# Designing a nanobody against bacterial thioredoxin

Target, bacterial thioredoxin: MVQVVSQENFADSIASGLVLIDFFAEWCGPCKMLTPVLEALAAELPHVTILKVDIDSSPRPAEQYSVSSIPTLILFKDGKEVERSVGLKDKDSLIKLISKHQ

Starting nanobody, numbered sequentially along the chain: QVQLVESGGGLVQAGGSLRLSCAASGRTFNIVKMGWFRQAPGKERDIVAAIQWSDGSIYYADSVKGRFTISRDNAKNTVYLQMNSLKPEDTAVYYCNALEDHGSGGAQTFSWGQGTQVTVSS

Modelled complex:
Amino acid sequence: MVQVVSQENFADSIASGLVLIDFFAEWCGPCKMLTPVLEALAAELPHVTILKVDIDSSPRPAEQYSVSSIPTLILFKDGKEVERSVGLKDKDSLIKLISKHQ
Amino acid sequence: QVQLVESGGGLVQAGGSLRLSCAASGRTFNIVKMGWFRQAPGKERDIVAAIQWSDGSIYYADSVKGRFTISRDNAKNTVYLQMNSLKPEDTAVYYCNALEDHGSGGAQTFSWGQGTQVTVSS
Repeated sequence: MVQVVSQENFADSIASGLVLIDFFAEWCGPCKMLTPVLEALAAELPHVTILKVDIDSSPRPAEQYSVSSIPTLILFKDGKEVERSVGLKDKDSLIKLISKHQ
Repeated sequence: QVQLVESGGGLVQAGGSLRLSCAASGRTFNIVKMGWFRQAPGKERDIVAAIQWSDGSIYYADSVKGRFTISRDNAKNTVYLQMNSLKPEDTAVYYCNALEDHGSGGAQTFSWGQGTQVTVSS
């Protein structure tokens, strides 16, 4: 189950390791379509932490990283943004993107 | 680029009423939802109310239920917030927010207005 992180916990959540953050909102159709893709990805790549940020309840991280479209995926390595993907993507595309930084 | 312009803020005594308006202007696409958020001094920005454009479904934060009413005018791409029985804790900058679907690409774009100050004196 991909967990939603709060605004207070965001900085700690991305601080170390390989972390994929999904910026989403309720009532966002493409965001809902991405959820099962992320669940499958989490099961296949246990070394990658996959988390979600609700832009309505946690607007500061989206502002900090200049997110204005959803869903947006940002891959962090040890707290630094290393990749960004905007829009609905399939599992194989995300695996290729993540594998560049393993 | 959609522009969101809020109006209707001001100073009012506790128990009073204000009506906020937010008009979406410029090039607009398919609006998915519009809503109101507020940020009190020293606090995080919180959702107040939202309305889904397709079916008119409405969300209210518990703190404003029964006192605030969100409504819309589809022809003008405008959302309203009627605020009754105002309390000092309602003091905040109120922001309009819109989510739009631009078609292909599997993404939706969200925008914020500049905000309008509401001050409720005790």

All structures and binding effects here are computed predictions, not measurements.

## CDR3 along the target's loops

Q: The first mutant changes the binder's K to R at position 33, G to T at 106 and Q to L at 108. K33 packs on target W27 and forms a salt bridge with D56. G106 and Q108 make backbone hydrogen bonds to target L88 and I70 respectively, and Q108 lies against C28 and P30. What happens?

A: The model rates the mutant more likely to bind, and it becomes the working design. The salt bridge and backbone bonds persist, T106 adds packing on target L88, and L108 keeps C28 but leaves P30. Extra nonpolar contact may help, though this comparison cannot apportion credit.

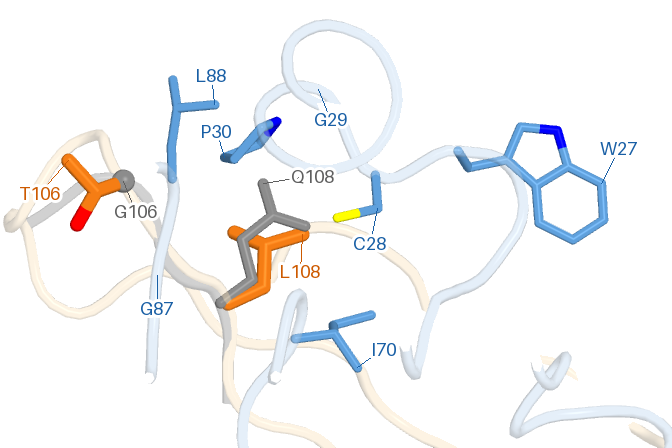
Binder Q to L at 108 and G to T at 106 near target C28, I70 and L88, with old side chains gray, new ones orange and target residues blue. These views use one predicted model apiece and draw its polar contacts as dashes; a bond that most other predictions lack is treated as absent in the text.

Q: Next come Q to R at position 52, L to I at 99 and F to R at 110. Binder Q52 and L99 only graze target W27, while F110 covers I55 and V67 through I70 and hydrogen-bonds to the S68 backbone. How does this fare?

A: Predicted binding becomes far less likely. R52 and I99 reach target W27, and R110 forms a salt bridge with E63 but leaves I55 and I70. Charge is probably a poor trade for covering those nonpolar residues.

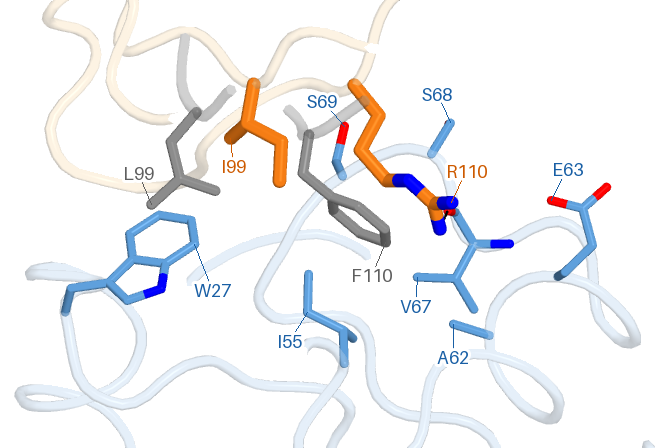
Binder F to R at 110 and L to I at 99 near target W27, I55 and E63.

Q: What about L to Q at position 108, T to V at 109 and F to I at 110? Binder L108 rests on target C28, T109 skims S68 and S69, and F110 spans I55 to I70.

A: This mutant is less likely to bind, by the model. Q108 regains target P30 and V109 changes little, but I110 packs only on I55 and S68. The reduced coverage may contribute.

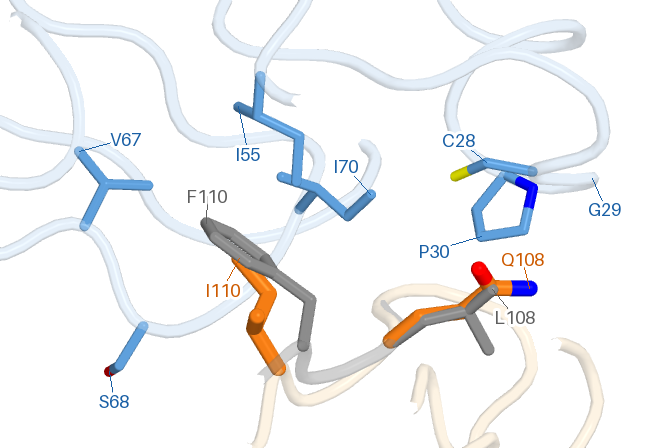
Binder F to I at 110 and L to Q at 108 near target P30, I55 and S68.

Q: Suppose the only substitution is F to A at position 110, removing the ring that lies on target I55, V67 and I70. What follows?

A: The modeled chance of binding falls. A110 keeps the backbone bond to target S68 and loses all the packing, suggesting that this patch needs a side chain over it.

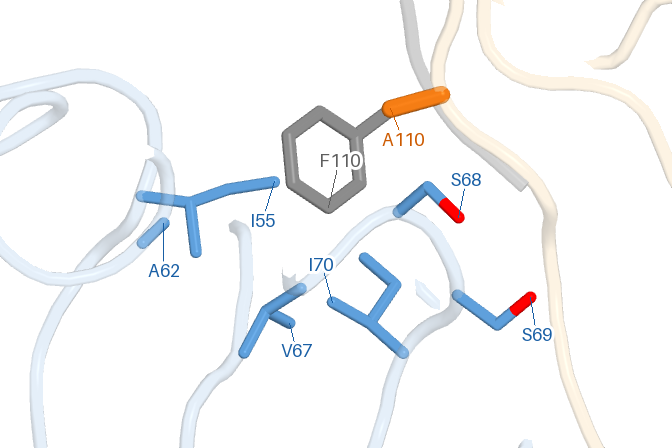
Binder F to A at 110 near target I55, V67, S68 and I70.

Q: Binder L108 touches target C28 and bonds to the I70 backbone. What does L to Q at position 108 do alone?

A: It makes binding less likely in the model, although Q108 keeps both contacts and adds target P30. Leucine's nonpolar character seems to matter more than the extra contact, and it probably contributed to the first mutant's gain.

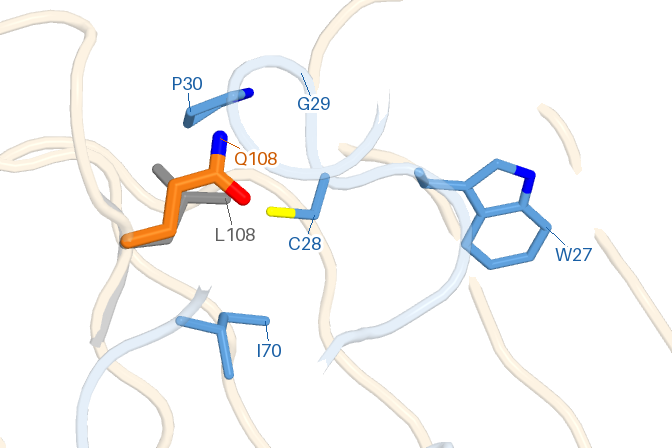
Binder L to Q at 108 near target C28, P30 and I70.

Q: Now take L to Y at position 108, T to V at 109 and F to M at 110. The old residues sit on target C28, beside S69 and across the I55 patch, respectively. What is the effect?

A: The mutant is about as likely to bind, by the model, and the working design stays. Y108 touches target C28 and P30, while M110 packs only on V67 and S68. Binder R45 gains a salt bridge with target E63, so gains and losses may cancel.

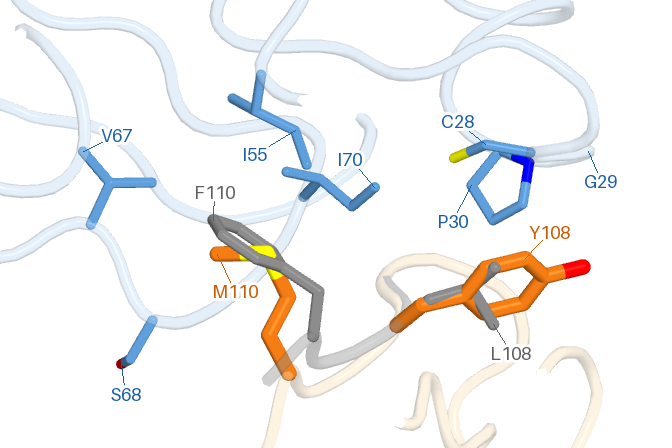
Binder F to M at 110 and L to Y at 108 near target C28, P30 and V67.

## Around the target's W27 and D56

Q: This mutant has R to M at position 33, Q to L at 52 and A to I at 107. Binder R33 engages target W27 and D56, Q52 brushes W27, and A107 lies loosely near P30 and P71. What is predicted?

A: Binding is far less likely, and the model finds no reliable pose. Methionine cannot form the salt bridge with target D56, which makes it one suspect among three.

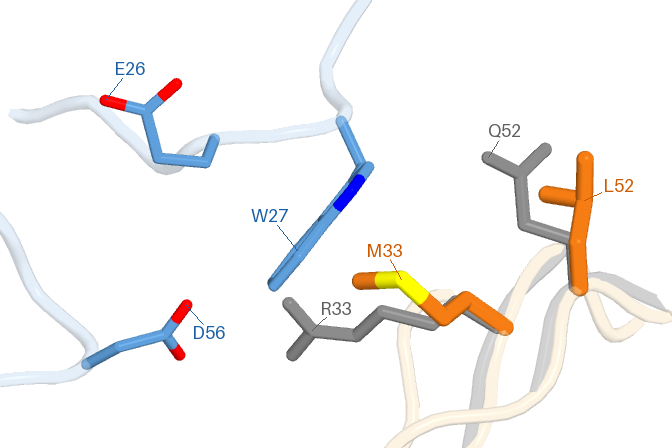
Binder R to M at 33 and Q to L at 52, overlaid on the earlier pose near target W27 and D56.

Q: How does R to F at position 33 fare alone, putting a ring where the binder's arginine meets target W27 and D56?

A: The predicted likelihood of binding drops sharply, with no dependable pose. Phenylalanine could in principle stack on tryptophan, but it offers aspartate no charge partner. The salt bridge appears to anchor the complex.

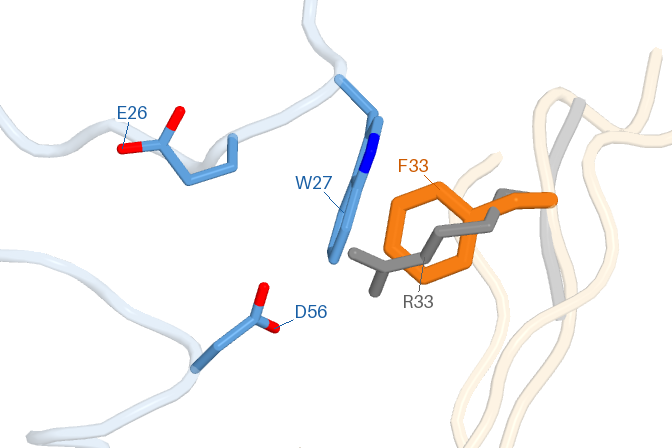
Binder R to F at 33, overlaid on the earlier pose near target W27 and D56.

Q: Consider L to I at position 99, G to S at 105 and L to A at 108. Binder L99 grazes target W27, G105 grazes P30, and L108 packs on C28. What results?

A: By the model, this mutant is much less likely to bind. I99 and A108 both touch target W27 and S105 stays marginal, but the packing on C28 is gone. Alanine may be too short for that site.

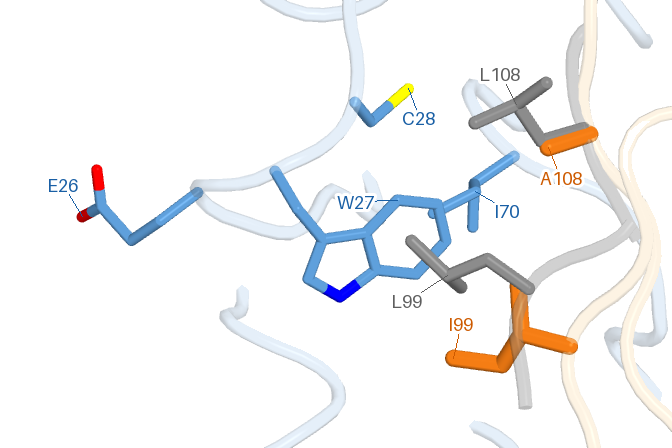
Binder L to A at 108 and L to I at 99 near target W27 and C28.

Q: What of R to P at position 33, T to P at 106 and L to F at 108? The old residues hold target W27 and D56, L88, and C28 and I70, respectively.

A: Binding looks far less likely to the model, which settles on no pose. P33 cannot form a salt bridge, and P106 has no backbone NH to donate. Either could be responsible, so F108 cannot be judged.

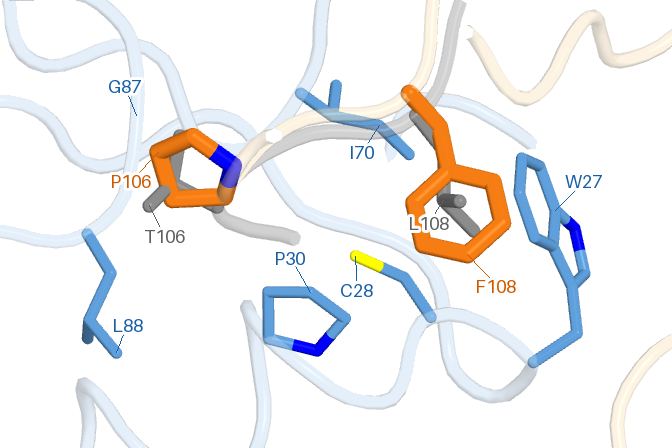
Binder L to F at 108 and T to P at 106 near target C28, I70 and L88.

Q: Binder Q52 in CDR2 hardly reaches target W27. What does Q to L at position 52 do by itself?

A: The mutant is more likely to bind, by the model, and becomes the working design. L52 packs on target W27, whose broad ring plausibly favors a nonpolar neighbor. This substitution was therefore probably not the problem when it accompanied M33 and I107.

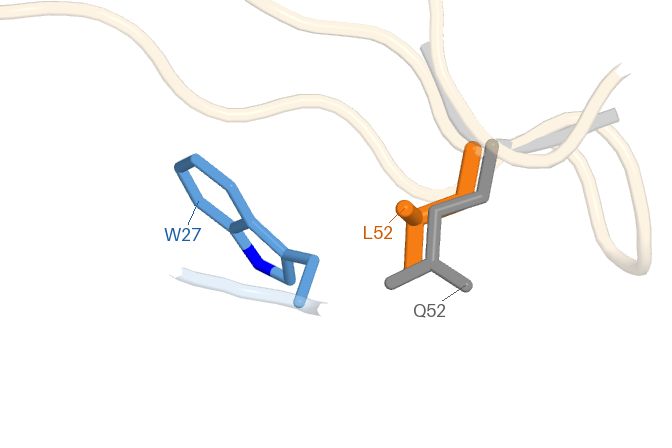
Binder Q to L at 52 beside target W27.

## The target's I55 and I70 patch

Q: With L52 in place, binder F110 packs on target I55, V67, S68 and I70. What does F to A at position 110 do now?

A: Modeled binding becomes far less likely. A110 retains only its backbone bond, the pose shifts, and binder I47, A50 and Y59 come away from target W27. New contacts from binder L99 and T109 apparently cannot make up for the exposed patch.

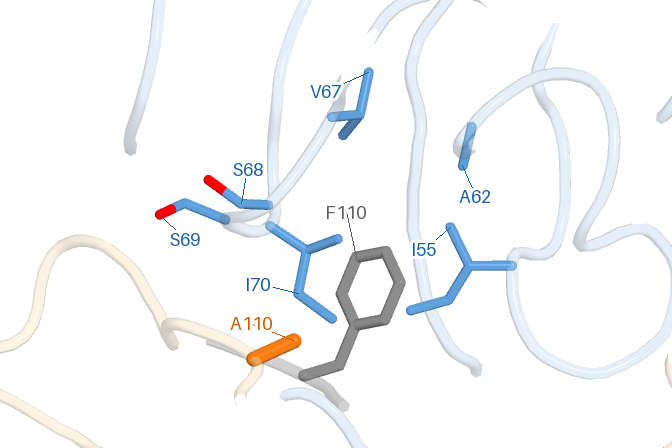
Binder F to A at 110 near target I55, V67 and I70.

Q: Now F to A at position 110 comes with L to W at 99 and E to S at 100. Binder F110 covers the same patch, L99 skims target W27 and I70, and E100 has no steady contact. What is the outcome?

A: The model finds this mutant more likely to bind, making it the working design. In a shifted pose, W99 packs on target W27, I55, S68, S69 and I70, while S100 makes no lasting contact. Binder V32 and L108 also reach W27. Tryptophan seems to take over the phenylalanine's job, with A110 leaving it room, although S100's share is untested.

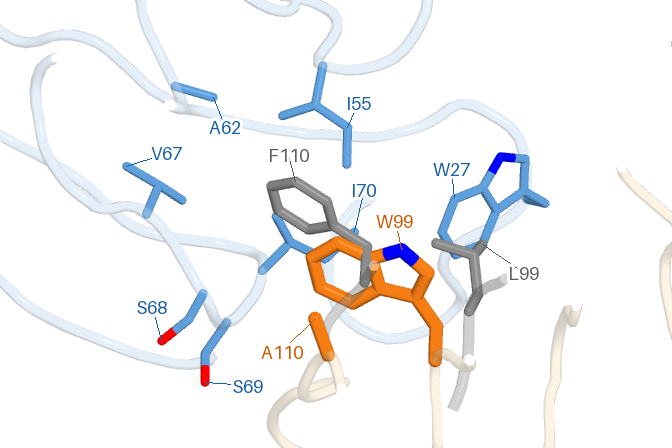
Binder L to W at 99 and F to A at 110 near target W27, I55 and I70.

## The CDR loops facing W27 and P30

Q: Take R to V at position 33, L to K at 52 and A to M at 107. Binder R33 pairs with target D56, both R33 and L52 pack on W27, and A107 hovers near P30. How does the mutant compare?

A: It is far less likely to bind, by the model, and the pose moves. V33 keeps target W27 without the salt bridge, K52 loses steady contact, and M107 only skims the surface. Either loss could explain the drop.

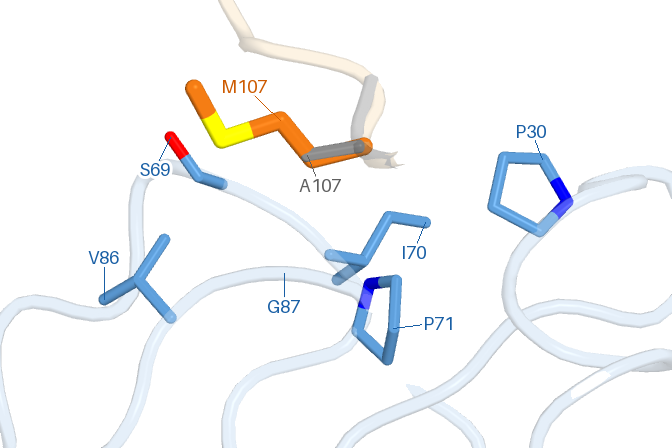
Binder A to M at 107 near target P30, P71 and V86.

Q: Binder L108 now touches target W27 and C28. What about L to V at position 108?

A: The predicted chance of binding declines. V108 keeps both contacts and the backbone bond, and adds packing on target I70, so the contacts do not explain the result. Its shorter, branched shape may fit less well.

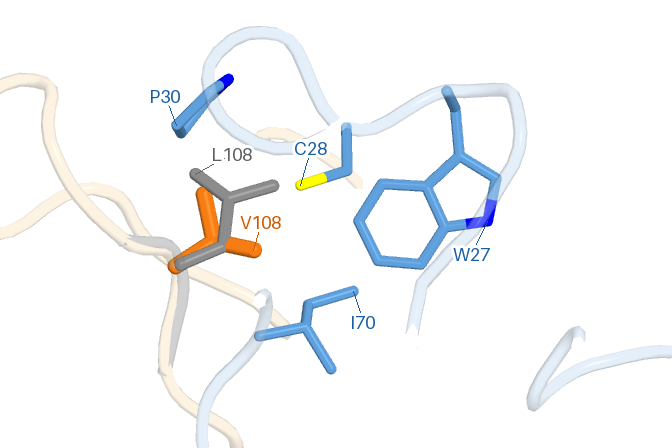
Binder L to V at 108 near target W27, C28 and I70.

Q: Another mutant has R to V at position 33, L to F at 52 and G to M at 105. Binder R33 and L52 flank target W27, R33 also holds D56, and G105 brushes P30. What happens?

A: The model makes binding much less likely and gives no trustworthy pose. Losing the salt bridge is a plausible cause, though the other substitutions may contribute.

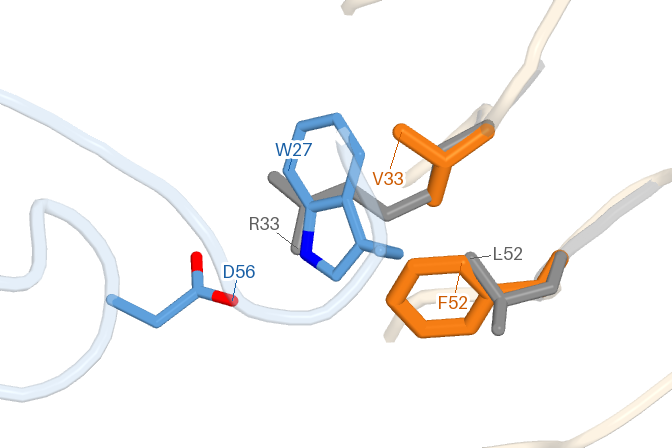
Binder R to V at 33 and L to F at 52, overlaid on the earlier pose near target W27 and D56.

Q: What follows from W to L at position 99, G to I at 105 and T to L at 106? Binder W99 spans target W27, I55 and I70, G105 lies near P30, and T106 holds L88.

A: A far lower likelihood of binding is predicted. L106 preserves the contacts with target L88 and I105 makes only glancing ones, but L99 packs on W27 alone. With alanine at 110, the I55 patch is left uncovered, the probable cause.

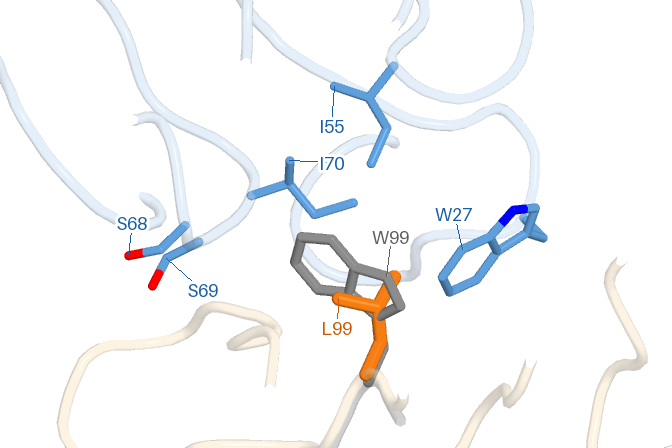
Binder W to L at 99 near target W27, I55 and I70.

Q: Consider R to L at position 33, L to P at 52 and L to V at 108. All three old residues touch target W27, with R33 also on D56 and L108 on C28. How does this do?

A: Binding is far less likely by the model, and no clear pose emerges. V108 already hurts alone, L33 lacks the charge, and proline may distort CDR2.

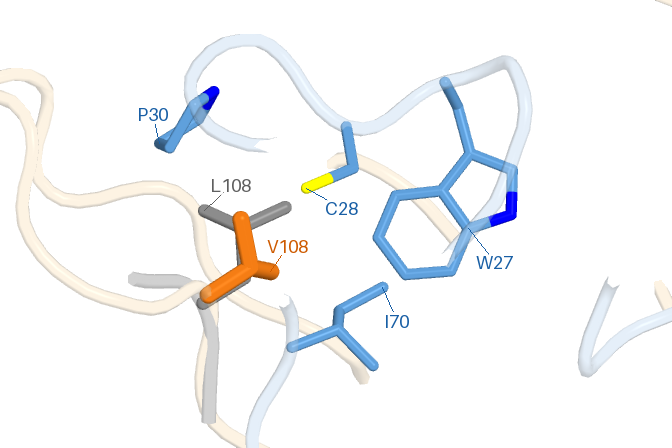
Binder L to V at 108 near target W27, C28 and I70.

Q: What about R to F at position 33, G to Y at 105 and A to M at 107? Binder R33 engages target W27 and D56, while G105 and A107 lightly touch P30.

A: This mutant is much less likely to bind in the model, and its pose is unresolved. F33 did the same alone in an earlier design, so little can be concluded about Y105 or M107.

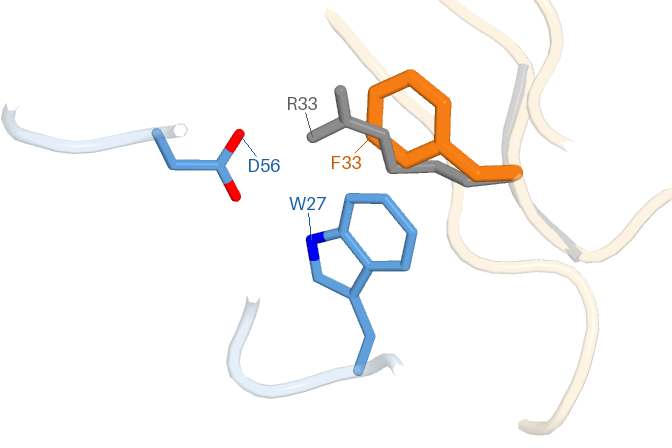
Binder R to F at 33, overlaid on the earlier pose near target W27 and D56.

## What this target wants

The best design carries R33, L52, W99, S100, T106, L108 and A110. By the model, it is far more likely to bind than the starting nanobody, and its interface is confidently predicted.

Final sequence: QVQLVESGGGLVQAGGSLRLSCAASGRTFNIVRMGWFRQAPGKERDIVAAILWSDGSIYYADSVKGRFTISRDNAKNTVYLQMNSLKPEDTAVYYCNAWSDHGSGTALTASWGQGTQVTVSS

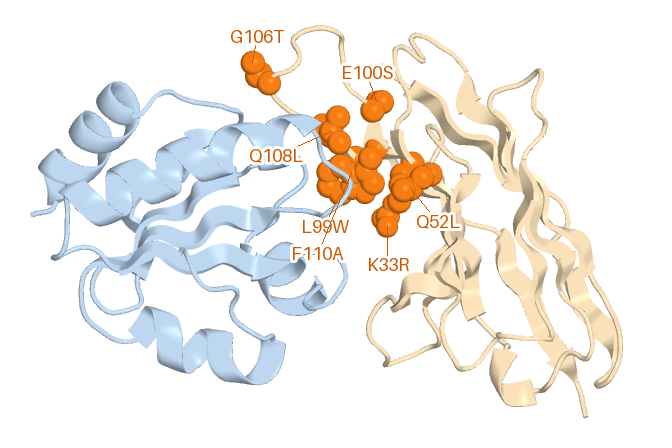
The final complex, with the target pale blue, the binder pale orange and side chains that differ from the start as orange spheres.

The predictions favor a positive charge at binder position 33, packed on target W27 and paired with D56. Every mutant lacking it fares far worse. Around W27 they favor nonpolar side chains, including leucine at 52. At 108, which also meets target C28, leucine does better than glutamine or valine.

The target's I55 and I70 patch is best covered by a large aromatic side chain, either F110 or W99 paired with A110. The favored designs also keep backbone hydrogen bonds from binder positions 106, 108 and 110 to target L88, I70 and S68, respectively, with T106 packing on L88.

The predictions argue against neutralizing position 33 or leaving the I55 patch bare. Arginine at 110, lysine at 52 and prolines at the interface also look unpromising, though each appears only alongside other substitutions.